Researcher: The target is a thioesterase domain-containing protein from Halioxenophilus aromaticivorans: MVVGVVEDWFSEALNWSFQEMHLEHKLGVPTVSIECQFQSACRIGDTIDFSLTLAHLGNSSCTVHIVAQCQDRPVFDTKNILVLTELSAEALVSRPFPESYREKMKPYLEG

The starting design is a 74-residue minibinder: SPPPFRLRLKLLAIIISPKDLPDDNYVDFSKLQSKKIKYFDFDGPENEDGERYLIFRFVDDKGEEGDLTLIFRR

Co-folded model of the target and the binder:
């Protein structure tokens, strides 16, 4: 599994690891759209702060907004749309976020 | 508003393939704005030395694919 800011967020903030999601729930959260804004430079030795919020939380989808900053200077940011989907389906078959996890996601909404 | 989920990482290395950006100790992300980004995420598990990889896959204006890989540690 790719270790990422999104995966860390699911595991640490939502208590919903990708392993559990895939094996126990038979679900995944593929990215269906990516937008990037590129702003400035960084160098080897820099400390980069990644922050994740939600720009949108839908029934079966969410838009994660990740900002990378070096000492409060933005380097890049992304908005990734994720859709909760069934792993067994031939095409994307969306599923609503379980209510318990949706409640944990809500505090991250930008607002 | 809610506090964001935060992750702080130290940049250890920059790998560019094929090489079409200046300096191997420096990356100016503003120069990527004109490229079509195909993929963005941390790729692979944290290795035995605690390193994490962030890979941007892009297509340049000639249609050739490239990678910008950043290697981080907590």
């Amino acid at each position: 599994m790719v270790v990422g800011v999104v995966e860390d967020w699911f595991s640490e903030a939502l208590n919903w690891s990708f392993q559990e999601m895939h094996l126990e729930h038979k679900l995944g959260v593929p990215t269906v759209s990516i937008e990037c804004q590129f702003q400035s430079a960084c160098r080897i030795g820099d400390t980069i702060d990644f922050s994740l919020t939600l720009a949108h939380l839908g029934n079966s989808s969410c838009t994660v907004h990740i900002v990378a900053q070096c000492q409060d200077r933005p380097v890049f940011d992304t908005k990734n749309i994720l859709v909760l989907t069934e792993l067994s389906a031939e095409a994307l078959v969306s599923r609503p976020f379980p209510e318990s996890y949706r409640e944990k996601m809500k505090p991250y909404l930008e607002g | 508003s809610p506090p964001p989920f935060r992750l702080r990482l130290k940049l250890l290395a920059i790998i560019i393939s094929p090489k079409d950006l200046p300096d191997d100790n420096y990356v100016d992300f503003s120069k990527l704005q004109s490229k079509k980004i195909k993929y963005f995420d941390f790729d692979g598990p944290e290795n035995e030395d605690g390193e994490r990889y962030l890979i941007f896959r892009f297509v340049d204006d000639k249609g050739e694919e490239g990678d910008l890989t950043l290697i981080f540690r907590r």

Where do they meet?

Modeller: The binder's first strand pairs with the target strand running from Gly45 to Leu52, and its second strand runs beside target Cys42. Binder side chains also reach the target helix bearing Trp9 and a hydrophobic patch around target Phe38 and Phe76. All structures and binding changes here are computed, and none is confirmed by measurement.

Researcher: Each trial mutates the best binder so far, the reference. What does Ser1 to Gly do?

Modeller: Predicted binding is unchanged. Neither residue keeps steady contact with the target from this loose end, and the starting design remains the reference.

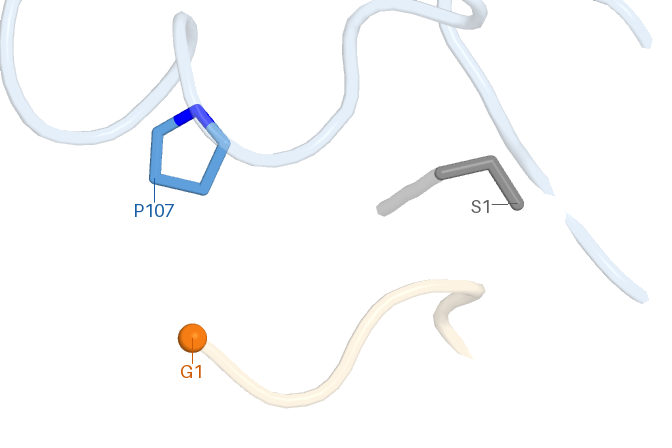
Ser1 to Gly near target Pro107, with the old binder overlaid on the new pose, the old side chain gray, the new orange and target residues blue. The close-ups each come from a single predicted structure, whose polar contacts are dashed; only those that persist from model to model count as bonds in the text.

Researcher: And Leu11 to Val, in the first strand?

Modeller: Computed binding holds level, so leucine stays. Valine trades side-chain contact with target Cys42 for Asp46 and Ile48. The backbone hydrogen bonds to target Gly45 and Asp46 survive and may matter more.

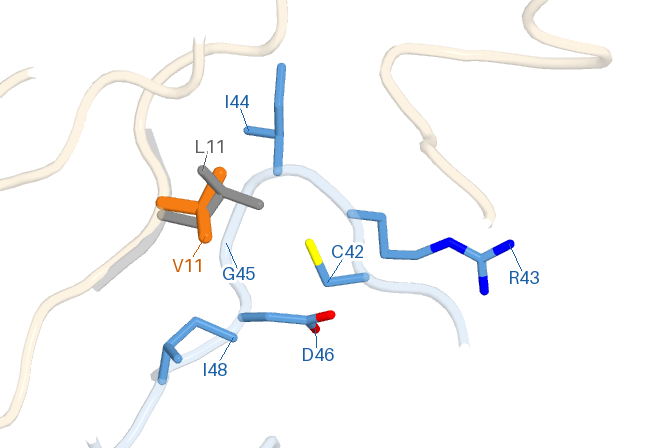
Leu11 to Val beside target Cys42 through Asp46 and Ile48.

Researcher: What about Arg6 to His with Leu11 to Phe?

Modeller: Predicted binding is about the same, and neither is kept. His6 adds a hydrogen bond to target Asp49, while Phe11 repeats leucine's contacts. Position 11 seems to accept hydrophobic side chains of several sizes.

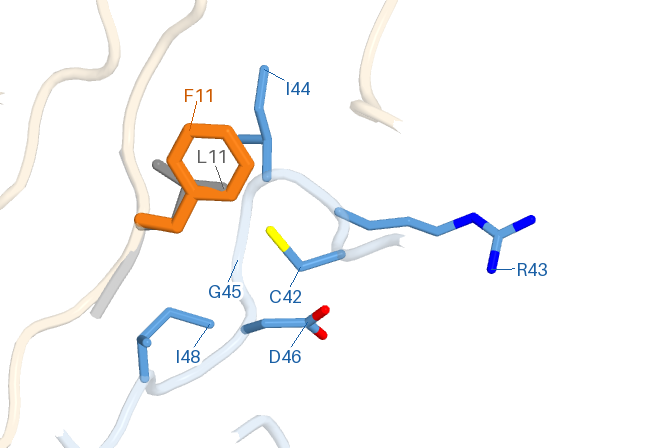
Leu11 to Phe beside target Cys42, Arg43 and Ile44.

Researcher: Phe42 to Gln, in the third strand?

Modeller: Computed binding hardly moves, so the reference stands. Glutamine loses the ring's contacts with target Val3, Gly4, Val5 and Phe50. New contacts elsewhere, such as binder Tyr39 with target Ile34, may compensate.

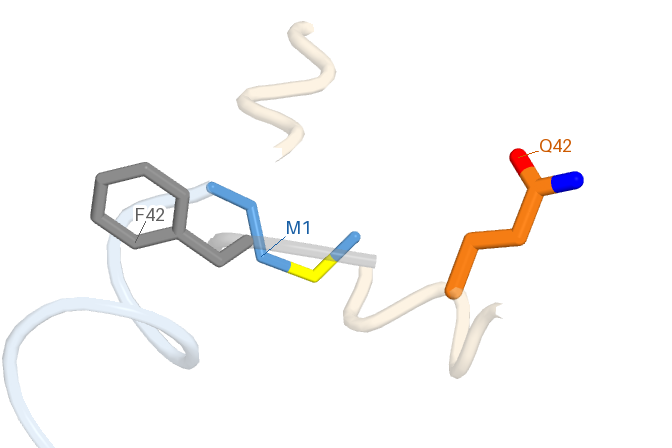
Phe42 to Gln near target Met1, with the old binder overlaid on the new pose.

Researcher: Back in the first strand, Leu12 to Asn?

Modeller: Predicted binding is unchanged, and leucine stays. Both residues only graze target Ile44, so a polar group here has little packing to disturb.

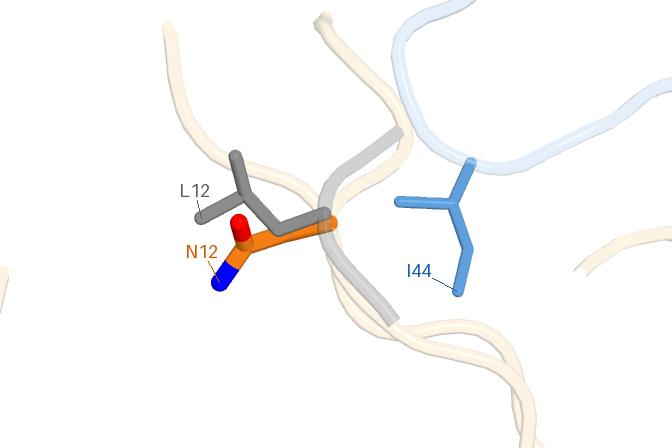
Leu12 to Asn near target Ile44.

Researcher: How do Ala13 to Leu, Phe42 to Leu and Asp43 to Asn fare together?

Modeller: They are predicted to bind about as well and are not kept. Position 13 still just brushes target Ile44, Leu42 shifts to target Ile66, and Asn43 loosens the contact with target Val2. The target's N-terminal region appears to tolerate rearrangement.

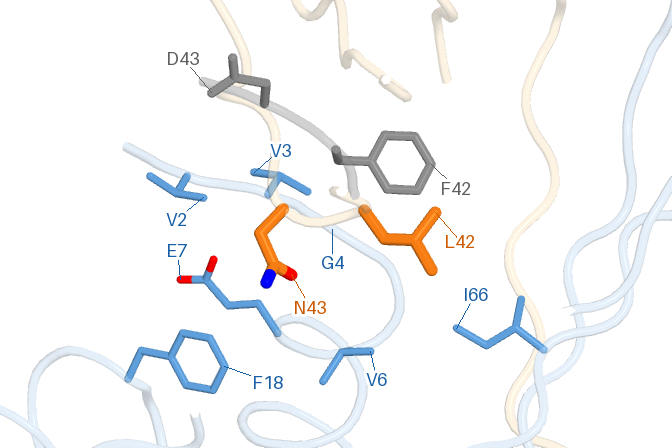
Phe42 to Leu and Asp43 to Asn, with target Val2, Val3, Gly4 and Ile66.

Researcher: Phe29 to Leu in the helix, with Phe40 to Val in the third strand?

Modeller: Computed binding goes up, making this the new reference. Leu29 loses target Cys42 but keeps Phe38, Val75, Phe76 and the backbone bond to Ser40. Val40 leaves target Phe76 and Thr78 for Ile34. Smaller hydrophobic residues may fit this aromatic patch more comfortably, though neither mutation can be credited alone.

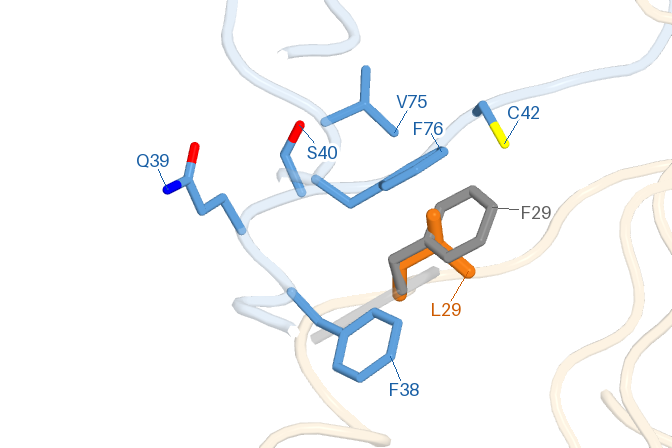
Phe29 to Leu among target Phe38, Cys42, Val75 and Phe76.

Researcher: Phe5 to Ala, at the start of the first strand?

Modeller: That is predicted to bind worse, so phenylalanine stays. Alanine keeps the backbone bond to target Leu52 but loses target Asp8, Trp9, Glu12 and Tyr108. A methyl group is probably too short to cover Trp9 and its neighbours.

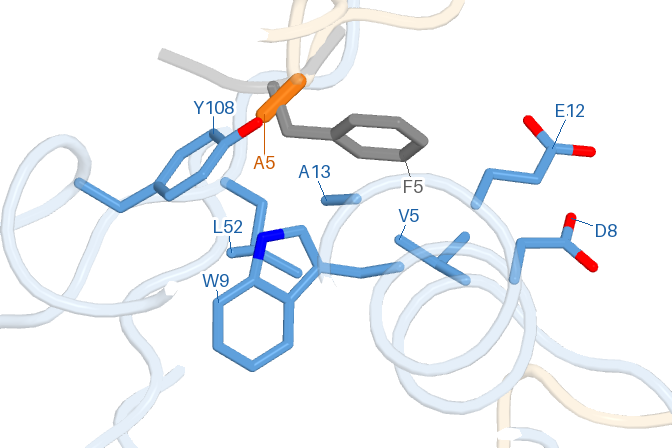
Phe5 to Ala facing target Asp8, Trp9, Leu52 and Tyr108.

Researcher: Val40 to Met?

Modeller: Predicted binding is unchanged, and valine stays. The longer methionine keeps target Ile34 and reaches Thr78, to no evident benefit.

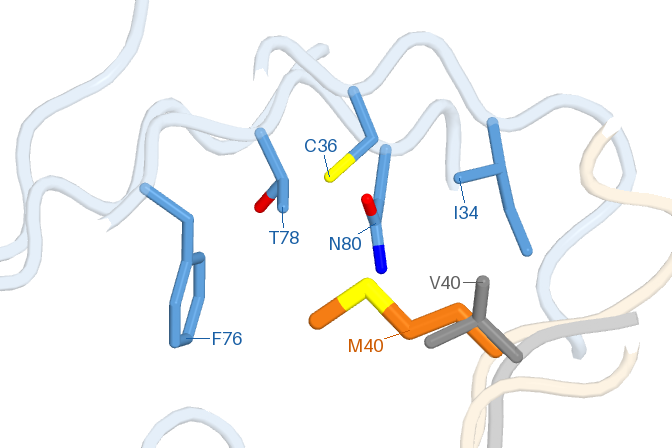
Val40 to Met near target Ile34 and Thr78.

Researcher: What about Phe5 to Ile, Phe42 to Val and Arg74 to Met, at the C-terminus?

Modeller: Predicted binding is reduced, and all are discarded. Ile5 keeps target Trp9 and the Leu52 bond but loses Asp8, Glu12 and Tyr108. Val42 only skims target Val3 and Gly4, and uncharged Met74 gives up arginine's salt bridges to target Asp8 and Glu12. Any of these losses could contribute.

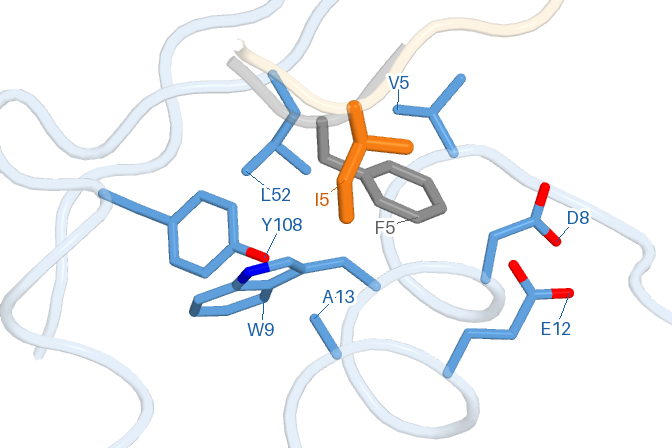
Phe5 to Ile facing target Asp8, Trp9, Glu12 and Leu52.

Researcher: And Phe5 to Leu, Ser30 to Arg in the helix, and Glu46 to Pro in a loop?

Modeller: Predicted binding is improved, and this becomes the reference. Leu5 loses target Glu12 and Tyr108 but holds Asp8 and Trp9, so a ring seems unnecessary. The long Arg30 lies along target Gln39 and Ser40, which serine hardly reached. Position 46 has no steady contact either way. Binder Gln33 also gains a hydrogen bond to the backbone of target Cys36. Which mutation brings the gain is unresolved.

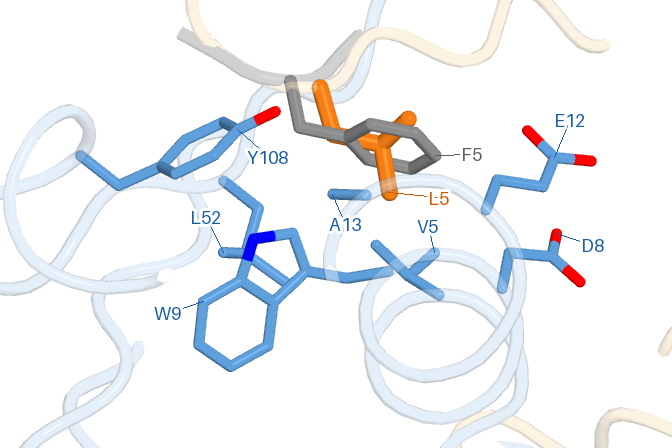
Phe5 to Leu facing target Asp8, Trp9 and Leu52.

Researcher: Lys10 to Arg, in the first strand?

Modeller: Computed binding stays level, and lysine is retained. Both long, positive side chains rest against target Gly45.

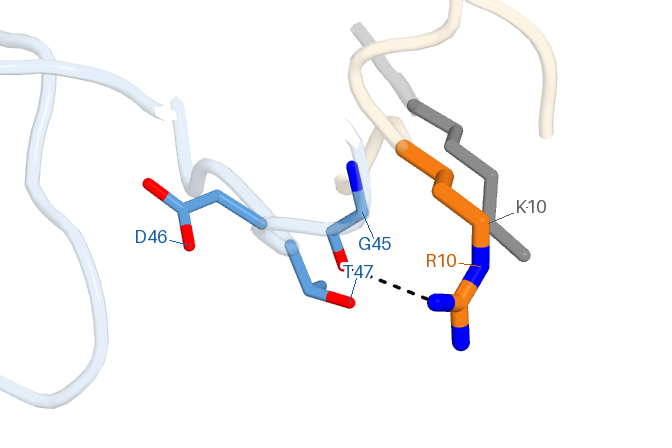
Lys10 to Arg beside target Gly45, Asp46 and Thr47.

Researcher: Leu12 to Ile?

Modeller: It is predicted to bind better and becomes the reference. The contacts don't explain this, since isoleucine also just grazes target Ile44. Its branching near the backbone suits strands and might steady this one, although asparagine, a poor strand former, cost nothing earlier.

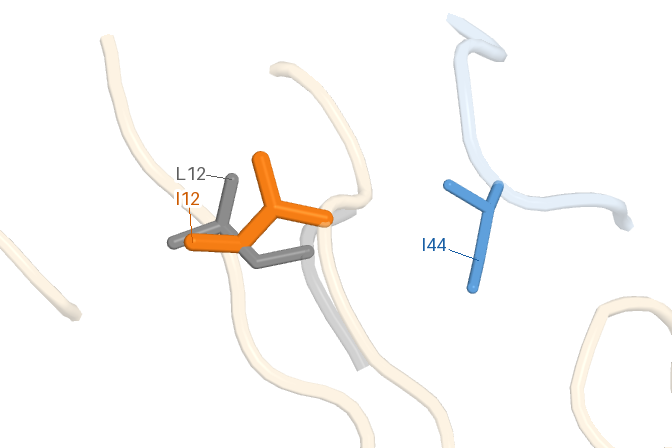
Leu12 to Ile near target Ile44.

Researcher: Lys10 to Pro?

Modeller: Computed binding goes down, so lysine stays. Proline loses target Gly45 and only brushes Asp46 and Thr47. With a constrained backbone and no amide hydrogen, it may also distort the pairing strand.

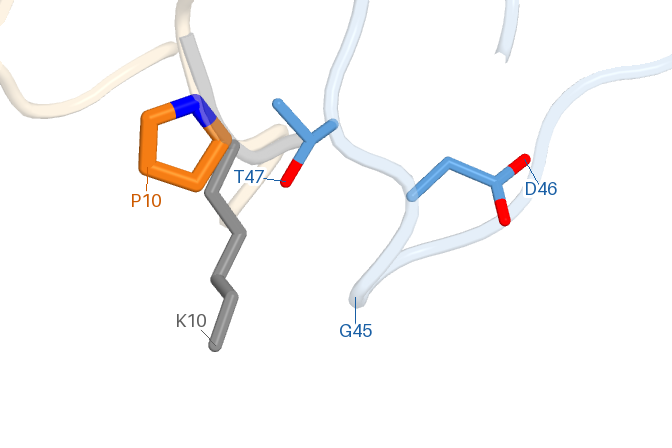
Lys10 to Pro beside target Gly45, Asp46 and Thr47.

Researcher: Leu29 to Met?

Modeller: Predicted binding is unchanged, and leucine stays. Methionine, similarly sized and hydrophobic, meets the same target Phe38, Cys42 and Phe76 and keeps the Ser40 backbone bond.

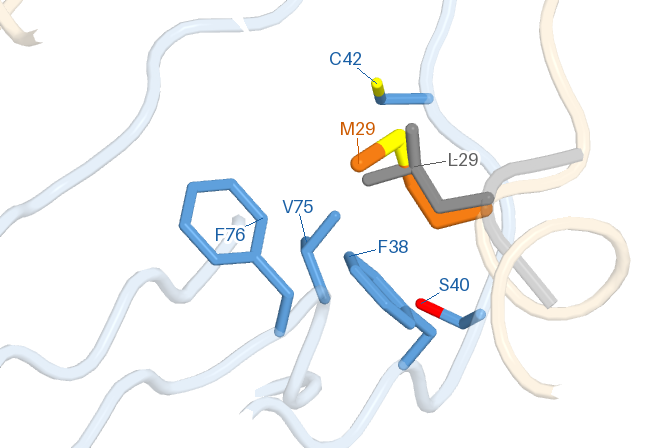
Leu29 to Met among target Phe38, Cys42 and Phe76.

Researcher: Leu7 to Phe, in the first strand?

Modeller: It is predicted to bind about equally and is not adopted. The backbone bond to target Phe50 persists, and the ring adds contact with target Val5 and Phe50. Extra packing evidently does not guarantee a gain.

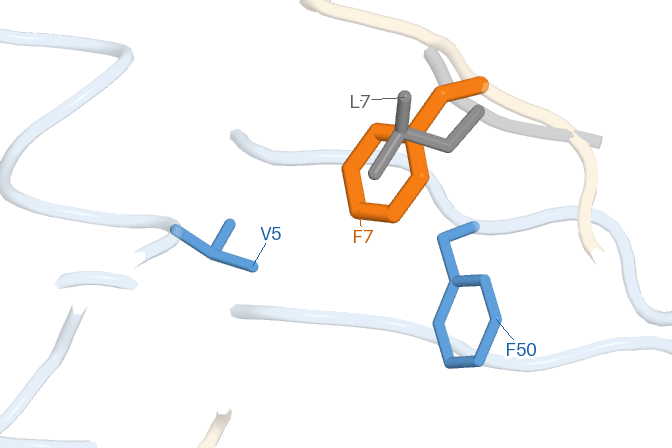
Leu7 to Phe beside target Val5 and Phe50.

Researcher: Lys10 to Ser, with Tyr26 to Ser in the second strand?

Modeller: Predicted binding is reduced, so the reference stands. Ser10 loses target Gly45, while Ser26 keeps target Arg43 but loses Ala41. Both serines cover less surface, and either could be responsible.

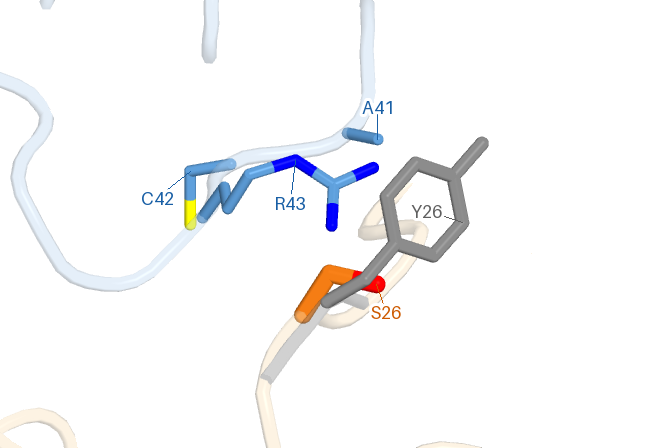
Tyr26 to Ser beside target Ala41, Cys42 and Arg43.

Researcher: Lys10 to Tyr, with Gln33 to Asn in the helix?

Modeller: The pair is predicted to bind worse and is dropped. Tyr10 loses target Gly45 despite its bulk. The shorter Asn33 still bonds to the backbone of target Phe38 but no longer to Cys36, and binder Leu29 loses target Phe76. Their effects cannot be separated.

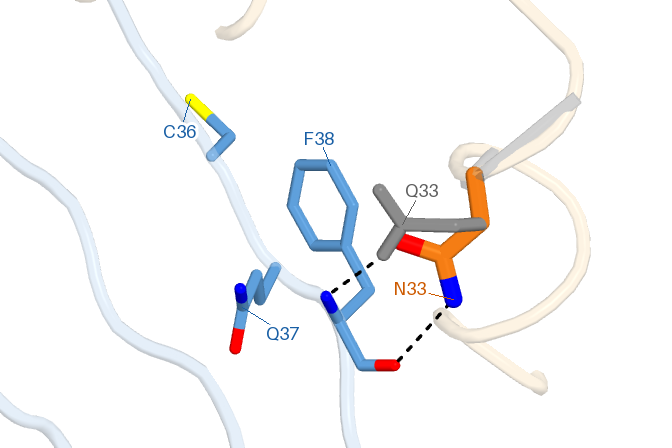
Gln33 to Asn beside target Cys36, Gln37 and Phe38.

Researcher: Which design comes out best overall?

Modeller: The one carrying Leu5, Ile12, Leu29, Arg30, Val40 and Pro46. It is predicted to bind far better than the start, with a confidently modelled interface: SPPPLRLRLKLIAIIISPKDLPDDNYVDLRKLQSKKIKYVDFDGPPNEDGERYLIFRFVDDKGEEGDLTLIFRR

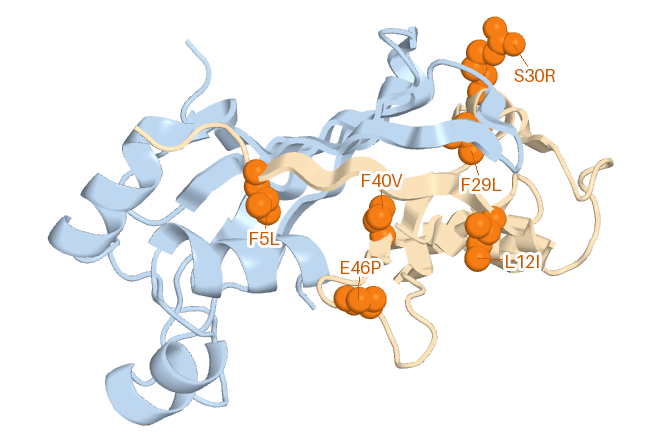
The final complex, with the target pale blue, the binder pale orange and side chains that differ from the start as orange spheres.

Researcher: So what does this target want from a binder?

Modeller: The predictions favor backbone pairing, with binder positions 5, 7, 9 and 11 bonding along target Gly45 to Leu52, and positions 25, 27 and 29 along target Ser40 to Ile44. They favor a sizeable hydrophobic residue at 5 against target Trp9, and leucine or methionine at 29 against target Phe38 and Phe76, flanked by binder Leu32, Leu54 and Phe56.

Lysine or arginine suits position 10, and isoleucine suits 12. Binder Tyr26, Arg30, Gln33 and a smaller hydrophobic residue at 40 belong to the favored design, though their support comes from combined mutations. Positions 7, 11 and 42 tolerate some variety. The predictions argue against alanine at 5 and proline at 10 and, less certainly, against any replacement at 10 that gives up contact with target Gly45.